Mutating a nanobody against a Nostocales HEAT repeat protein

The target is a HEAT repeat domain-containing protein from Nostocales, possibly a single domain of it.

Target sequence: MLSRTIEKYLKLFKYSPNYRETDRIADEMKQEFKASPPSVSEVIQELEKYASNPDYPGAYFIMMAAWSNLSKDYTPILCQILNDESHNGLHESVIELLDVLRDERAIPALSKALTYRWSYDEWFNVPRKSLLALAEIGTPEAKMVIESAAQSPEELISEDANLILDNW

Starting nanobody: QVQLQESGGGLVQAGGSLRLSCAASGYTSSIYAMGWYRQAPGKEREFVAAIYKEYLRNYADSVKGRFTISRDNAKNTVYLQMNSLKPEDTAVYYCAAFERPFFWTEYWGQGTQVTVSS

Modelled complex:
Amino acid sequence: MLSRTIEKYLKLFKYSPNYRETDRIADEMKQEFKASPPSVSEVIQELEKYASNPDYPGAYFIMMAAWSNLSKDYTPILCQILNDESHNGLHESVIELLDVLRDERAIPALSKALTYRWSYDEWFNVPRKSLLALAEIGTPEAKMVIESAAQSPEELISEDANLILDNW
Amino acid sequence: QVQLQESGGGLVQAGGSLRLSCAASGYTSSIYAMGWYRQAPGKEREFVAAIYKEYLRNYADSVKGRFTISRDNAKNTVYLQMNSLKPEDTAVYYCAAFERPFFWTEYWGQGTQVTVSS
């Protein structure tokens, strides 16, 4: 059960005495998810817990579980998390997953993410990775959003948008 | 498995240029990002530049404006054009590749020596 696996690894990381042991525990967790991927419904249930409580400490582990069993069924809850500014700490990871899911239902949330300017995000990775995800979706609607971003006063964002459009 | 092979290092005078190449082979379809790191003797390995897919490029402040990262998807090769080289750019340069998500697996090359003489 995914929730028990998350609790197990949260304890192991908390009491890890050094970075070598932390690395070993991380590898063990990756192998466990690869060998026995959680079900789609289990991943959605845990994402819903995080969506209701941004202080839920297992968020990173839930995302690793989602990567072990990809499904477009995650798109609605991922978009909910992306739209919620209180969950900004997970936004980059959520966008990376939406990128590989290539689900056009994510376009409105990705469009909103282009406006995010989180203080920790010095390189504008949240809005810039949203452009990459929109390009993967590749629909006319996604292109229109990217065209709007090409007008951004933030040079890193407008340069990325123009490069994507030049190779559309 | 992904294997990375760097080339293009060497000795160059200050103000000169070098172009590093890193060819990726193996199961490369899952690679999300590629980049360059460097390590001078007695120092920790430091970030130089990364490219996410073919578009999003990030640079360390110390190389911004002088170095350009690019990627040839057809050849699974990333390049680092290094201009206006300074003695402090002297280091072993390592190519790195990261799968999706990058937490899953990191691949590293063997490194190529760049030496900038005054």
């Amino acid at each position: 059960m995914l929730s028990r696996t998350i609790e197990k690894y949260l304890k192991l990381f908390k009491y890890s005495p050094n970075y070598r042991e932390t690395d070993r525990i991380a590898d063990e967790m990756k192998q466990e998810f690869k060998a026995s991927p959680p079900s789609v419904s289990e991943v959605i249930q845990e994402l819903e817990k995080y969506a209701s409580n941004p202080d839920y400490p297992g968020a990173y582990f839930i995302m690793m579980a989602a990567w072990s069993n990809l499904s477009k069924d995650y798109t609605p809850i991922l978009c909910q998390i992306l739209n919620d500014e209180s969950h900004n700490g997970l936004h980059e990871s959520v966008i990376e997953l939406l990128d590989v899911l290539r689900d056009e239902r994510a376009i409105p949330a990705l469009s909103k993410a282009l406006t995010y300017r989180w203080s920790y995000d010095e390189w504008f990775n949240v809005p810039r990775k949203s452009l990459l995800a929109l390009a993967e979706i590749g629909t006319p609607e996604a292109k229109m959003v990217i065209e709007s971003a090409a007008q951004s006063p933030e040079e890193l964002i407008s340069e990325d948008a123009n490069l994507i459009l030049d190779n559309w | 498995q992904v294997q990375l092979q760097e080339s293009g290092g060497g000795l160059v005078q200050a103000g000169g240029s070098l172009r590093l190449s890193c060819a990726a082979s193996g199961y490369t379809s899952s690679i999300y990002a590629m980049g360059w790191y460097r390590q001078a003797p007695g120092k920790e390995r430091e970030f130089v530049a990364a490219i996410y897919k073919e578009y999003l490029r990030n640079y360390a402040d110390s190389v911004k404006g002088r170095f350009t990262i690019s990627r040839d998807n057809a050849k699974n090769t990333v390049y680092l054009q290094m201009n206006s080289l300074k003695p402090e750019d002297t280091a072993v340069y390592y190519c790195a590749a990261f799968e999706r998500p990058f937490f899953w697996t990191e691949y590293w090359g063997q490194g190529t020596q760049v030496t900038v003489s005054s």

Residues are numbered sequentially along each chain. All structures and binding effects here come from computation, not measurement.

The nanobody sits on a mostly helical surface. In CDR2, its K53 forms salt bridges with target D99 and E136, while Y52, Y55 and L56 cover a patch around target K129 and L132. Its R57 backbone and N58 hydrogen-bond to target R128. In CDR3, R100 and P101 rest on target W67, and the W104 backbone bonds to target K30. Each round mutates the parent sequence, the best design so far.

Round 1. CDR1's Y32 only grazes target E96, D99, K129 and L132. Does Y32K gain or lose affinity relative to the parent sequence?

Prediction: It gains affinity, and Y32K is carried forward. The lysine forms a salt bridge with target E96, which probably outweighs repulsion from nearby K129.

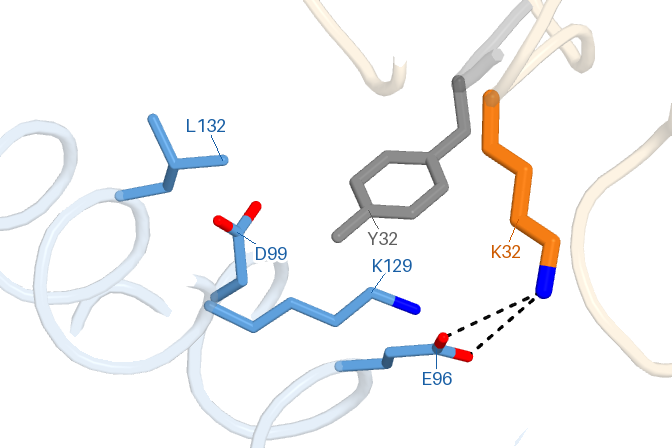
Y32K beside target E96, D99, K129 and L132, with the old side chain gray, the new one orange and target residues blue. These views use one predicted model apiece and draw its polar contacts as dashes; the description keeps to bonds found in a majority of the models.

Round 2. CDR2's Y55 lies against target L132, L163, I164 and N167, while Y59 brushes target W123. Would Y55W+Y59W give the target a stronger partner?

Prediction: No, a far weaker one. W55 misses target L163, W59 stays peripheral, and binder F102 leaves target K30. The bulkier rings may fit poorly, but neither can be blamed alone.

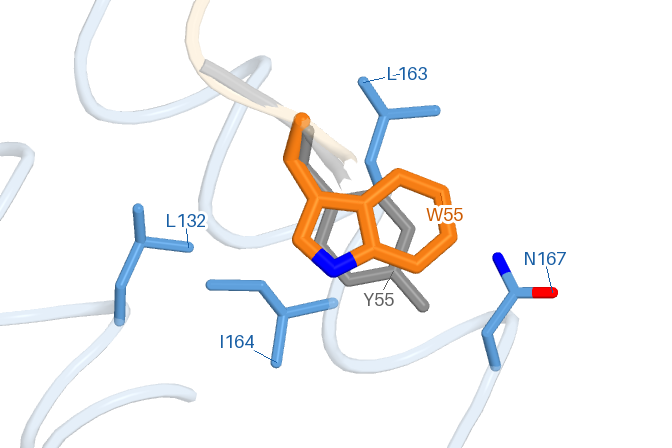
Y55W with target L132, L163, I164 and N167.

Round 3. Binder Y55 covers that largely nonpolar patch, and R57 bonds through its backbone to target R128. Is Y55D+R57K worth making?

Prediction: Probably not; binding falls sharply, and no reliable pose emerges. Placing a carboxylate against leucine and isoleucine is a plausible cause, though R57K may contribute.

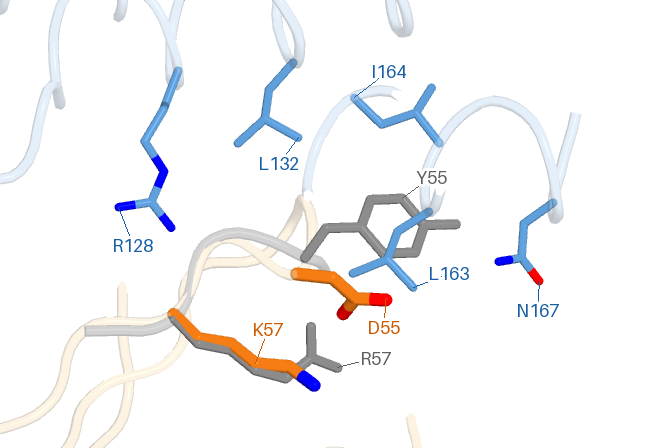
Y55D+R57K laid onto the earlier design's pose, near target R128, L132, L163, I164 and N167.

Round 4. In the current parent sequence, CDR3's R100 touches target W67, and W104 lies on target A26, M29 and M64. Does R100H+W104I gain or lose affinity?

Prediction: Neither; affinity is about the same, and the parent sequence stays. H100 keeps the W67 contact, while I104 finds no lasting partner, suggesting that the tryptophan's packing is dispensable.

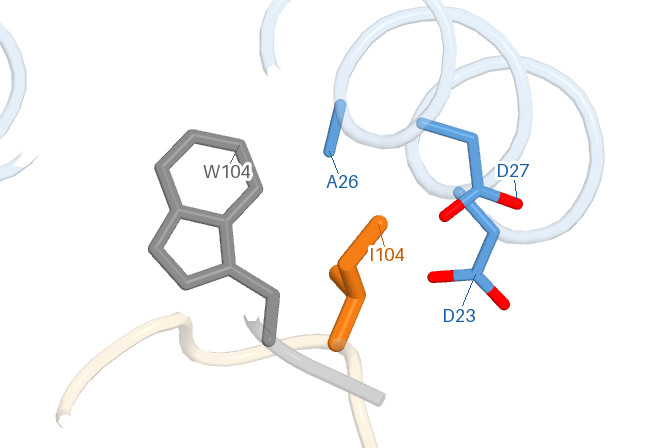
W104I near target D23, A26 and D27, with the old binder laid onto the new pose.

Round 5. CDR2's Y52 rests on target K129 and L132, and CDR3's F103 skims target K30. Does Y52W+F103Y make a stronger partner?

Prediction: No, a weaker one. W52 additionally reaches target E96 and D99, and Y103 meets target M29 and M64, but binder W104 loses target A26. The larger side chains may displace CDR3, offsetting their added contacts.

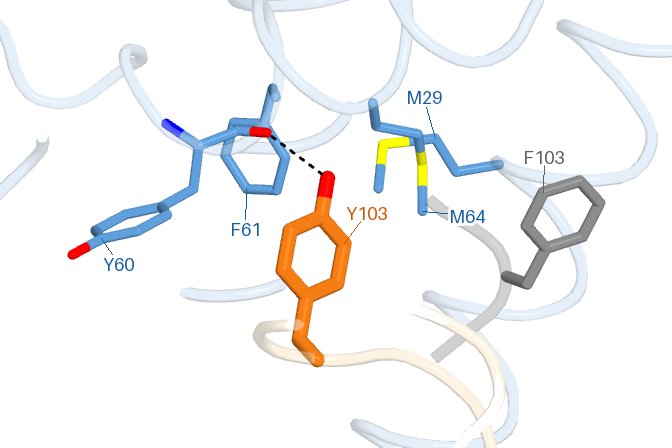
F103Y near target M29, Y60, F61 and M64, with the old binder laid onto the new pose.

Round 6. CDR2's L56 sits against target R128, K129 and L132, and R100 against target W67. Is L56M+R100P worthwhile?

Prediction: Probably, yes. Binding improves, and both mutations join the parent sequence. M56 keeps leucine's contacts and adds target N125, while P100 stays on W67, although binder F102 leaves target K30. Flexible methionine may fit the patch better and proline may stiffen CDR3, but their contributions cannot be separated.

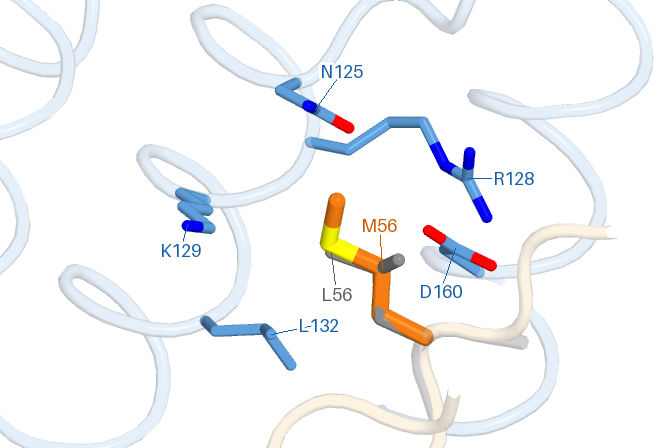
L56M among target N125, R128, K129, L132 and D160.

Round 7. Binder K32 now only grazes target V100, with no salt bridge, and F103 leans on target Y60. What does K32Y+F103P do to affinity?

Prediction: It raises affinity, and both mutations are kept. The restored Y32 meets target E96 and K129. P103 settles on target A26 and M64, and the backbones of P101 and P103 both bond to target K30. Binder W104 gains a hydrogen bond to target E96, while Y52 loses target L132. A better-seated CDR3 is a likely explanation, though F103P is not tested alone.

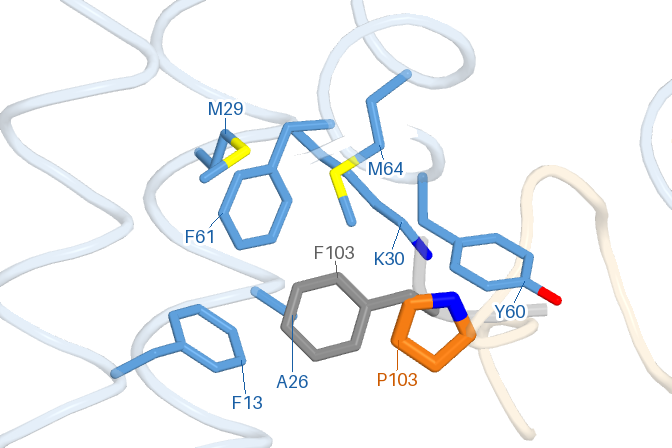
F103P with target F13, A26, M29, K30, Y60, F61 and M64.

Round 8. Binder Y59 is at the fringe of target W123, and P100 rests on target W67. Would the target find a stronger partner in Y59W+P100N?

Prediction: No, a weaker one. Both positions keep their contacts, and binder N58 gains a bond to target N125. However, P101 lets go of target K30 and P103 of target A26. Removing proline may loosen the loop, but Y59W remains a suspect, having now appeared in two weaker variants.

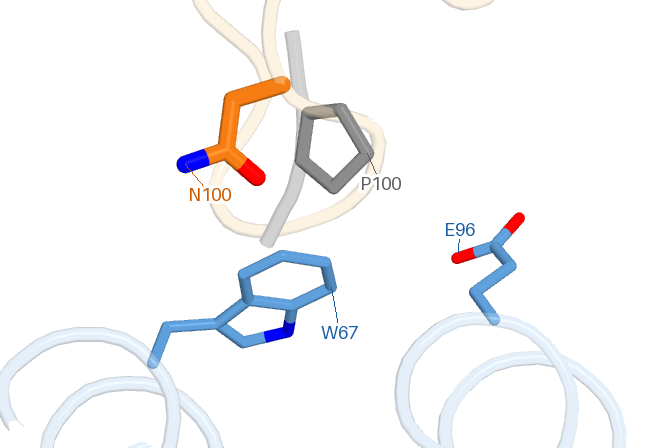
P100N beside target W67 and E96.

Round 9. Binder Y52 touches target K129, and CDR3's F102 touches target Y60. Is there anything to gain from Y52I+F102Y?

Prediction: Not for binding; little changes, so neither mutation is kept. I52 trades K129 for target L132, Y102 stays on Y60, and binder W104 picks up K129. One set of contacts seems to replace another of similar value.

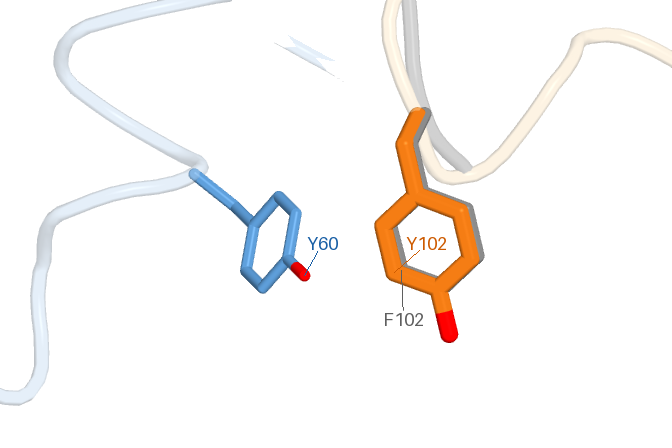
F102Y next to target Y60.

Round 10. Binder Y52 again starts against target K129. Does Y52L alone gain or lose affinity?

Prediction: Neither; affinity is conserved, and tyrosine stays. Leucine still meets K129, though binder Y32 and M56 no longer do. A medium-sized nonpolar side chain apparently suffices here.

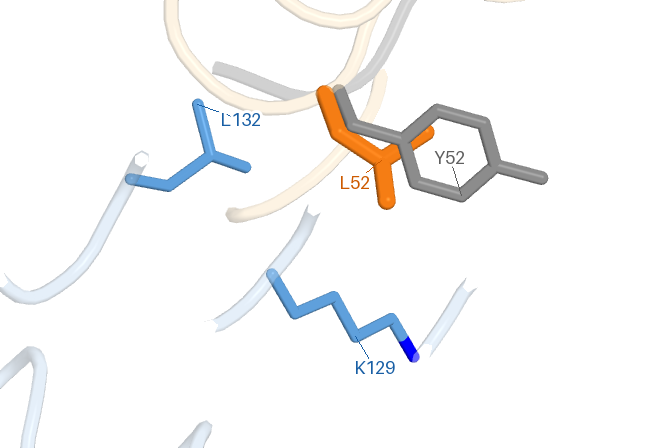
Y52L with target K129 and L132.

Round 11. Binder Y55 spans target L132, L163, I164 and N167, while N58 touches target W123 and bonds to R128. Is Y55Q+N58K a stronger partner?

Prediction: No, an equivalent one, and it is set aside. Q55 retains only L163 and I164. K58 stays on W123 and switches its hydrogen bond to target N125. Neutral glutamine may be long enough to cover the nonpolar pair, or K58 may compensate for a loss.

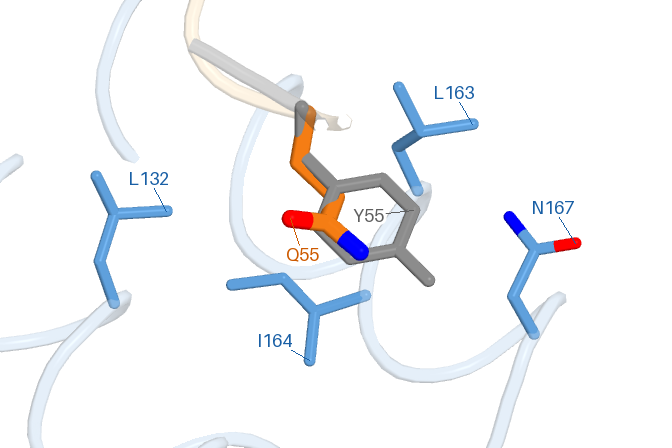
Y55Q with target L132, L163, I164 and N167.

Round 12. Binder Y52 and Y55 cover target K129 and the patch around L163, respectively. Is Y52Q+Y55S worth trying?

Prediction: Probably not; binding falls. Q52 only skims target K129 and L132, S55 keeps just L163, and binder T105 loses a hydrogen bond to target K30. Two smaller, polar side chains probably leave too much nonpolar surface uncovered.

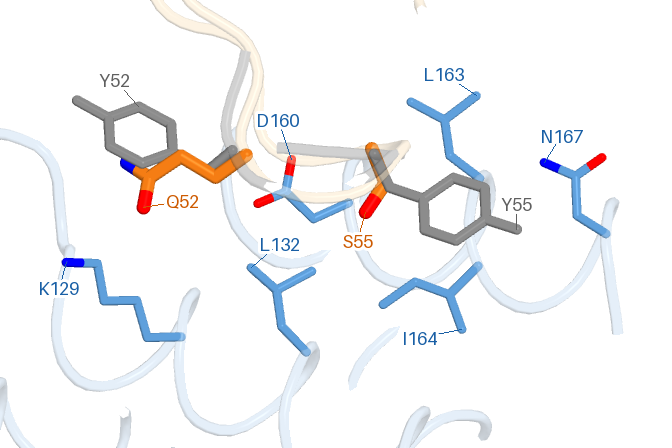
Y52Q+Y55S near target K129, L132, D160, L163, I164 and N167.

Round 13. Binder K53 pairs with target D99 and E136 and lies along L132, despite the nearby positive charge of target R102. Does K53E gain or lose affinity?

Prediction: It loses a great deal, and no dependable pose is found. Reversing the charge presumably turns two salt bridges into repulsion, marking K53 as an anchor.

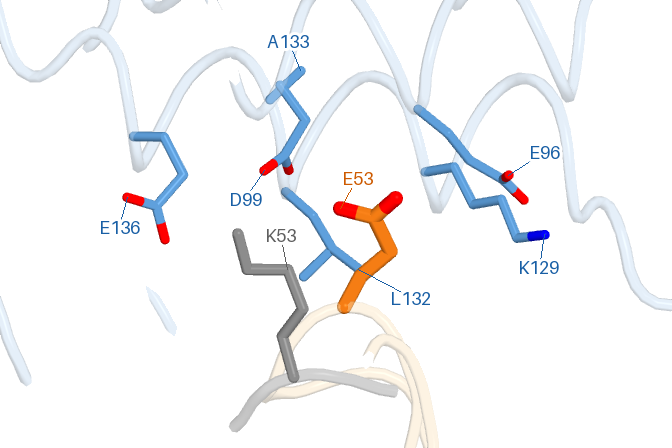
K53E laid onto the earlier design's pose, near target E96, D99, K129, L132, A133 and E136.

Round 14. Binder M56 nestles among target N125, R128, K129 and L132. Could M56R offer the target a stronger partner?

Prediction: No, a weaker one. Arginine bonds to N125 and reaches target D160, but brings its charge close to R128. Binder R57 loses its backbone bond to R128, F47 leaves target W123, and Y52 leaves K129. Repulsion probably unsettles CDR2 at a spot that accepts neutral leucine or methionine.

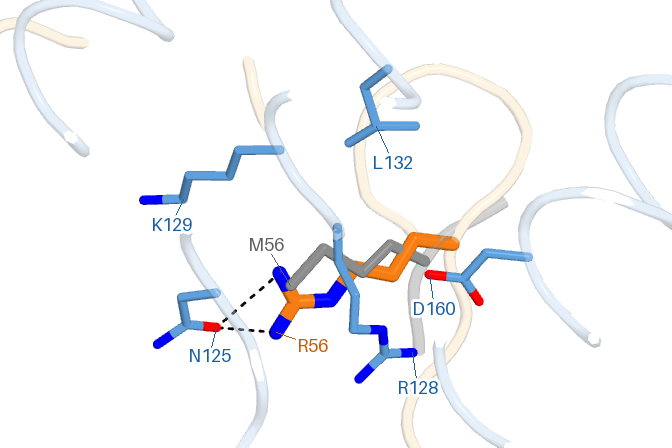
M56R among target N125, R128, K129, L132 and D160.

Round 15. Binder Y32 lies against target E96 and K129. Does Y32P pay off?

Prediction: Not for binding; it stays about level, and Y32 remains. Proline makes no persistent target contact, while binder Y52 regains target L132. The ring at position 32 seems to add little in this parent sequence.

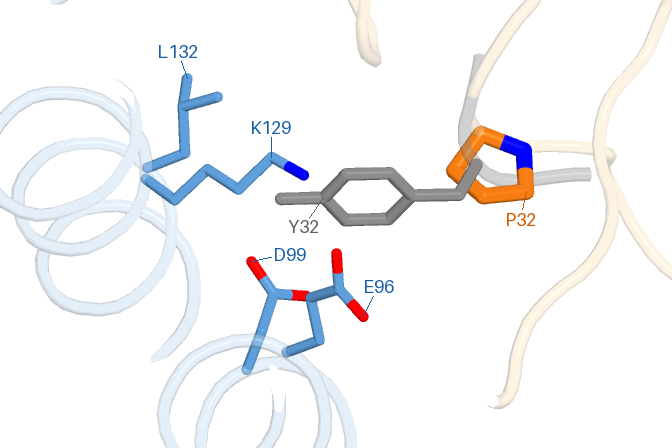
Y32P near target E96, D99, K129 and L132.

Round 16. Binder N58 touches target W123 and bonds to R128, while W104 touches and bonds to target E96. Does N58Q+W104Y gain or lose affinity?

Prediction: Neither; affinity holds, and the parent sequence is retained. Q58 keeps W123 and bonds to target N125 instead. Y104 bonds to both E96 and target K129, but binder T105 loses its bond to target K30. These exchanges may roughly cancel.

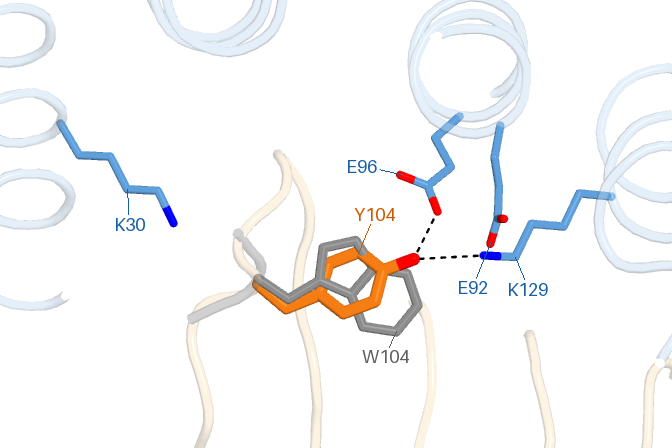
W104Y with target K30, E92, E96 and K129.

The best design comes from round 7 and differs from the start by L56M+R100P+F103P, since Y32K was reversed. It has a confidently modelled interface and is predicted to bind far better than the starting nanobody.

Final nanobody: QVQLQESGGGLVQAGGSLRLSCAASGYTSSIYAMGWYRQAPGKEREFVAAIYKEYMRNYADSVKGRFTISRDNAKNTVYLQMNSLKPEDTAVYYCAAFEPPFPWTEYWGQGTQVTVSS

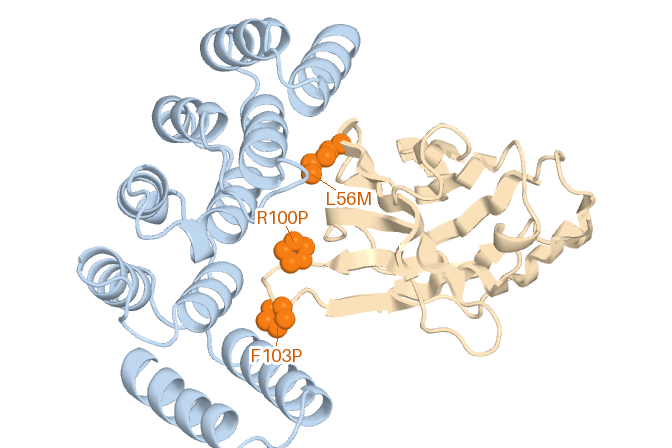
The final complex, with the target pale blue, the binder pale orange and side chains that differ from the start as orange spheres.

For this target, the predictions favor a positive charge at binder position 53, facing target D99 and E136. Around it, they favor a neutral, nonpolar side chain at 56, tyrosine or a medium-sized hydrophobic residue at 52, and enough length at 55 to cover target L163 and I164, as tyrosine or glutamine provides. In CDR3, they favor prolines at 100, 101 and 103, which pack on target W67, M64 and A26 and leave backbone groups to bond with target K30. An aromatic ring at 102 covers target Y60. Binder positions 32, 58 and 104 are more forgiving.

The clearest things to avoid are an acid at binder position 53 and arginine at 56, each predicted to weaken binding on its own. Evidence from paired mutations also argues, less firmly, against tryptophan at 52, 55 or 59, aspartate at 55, small polar residues at 52 and 55 together, and asparagine in place of P100.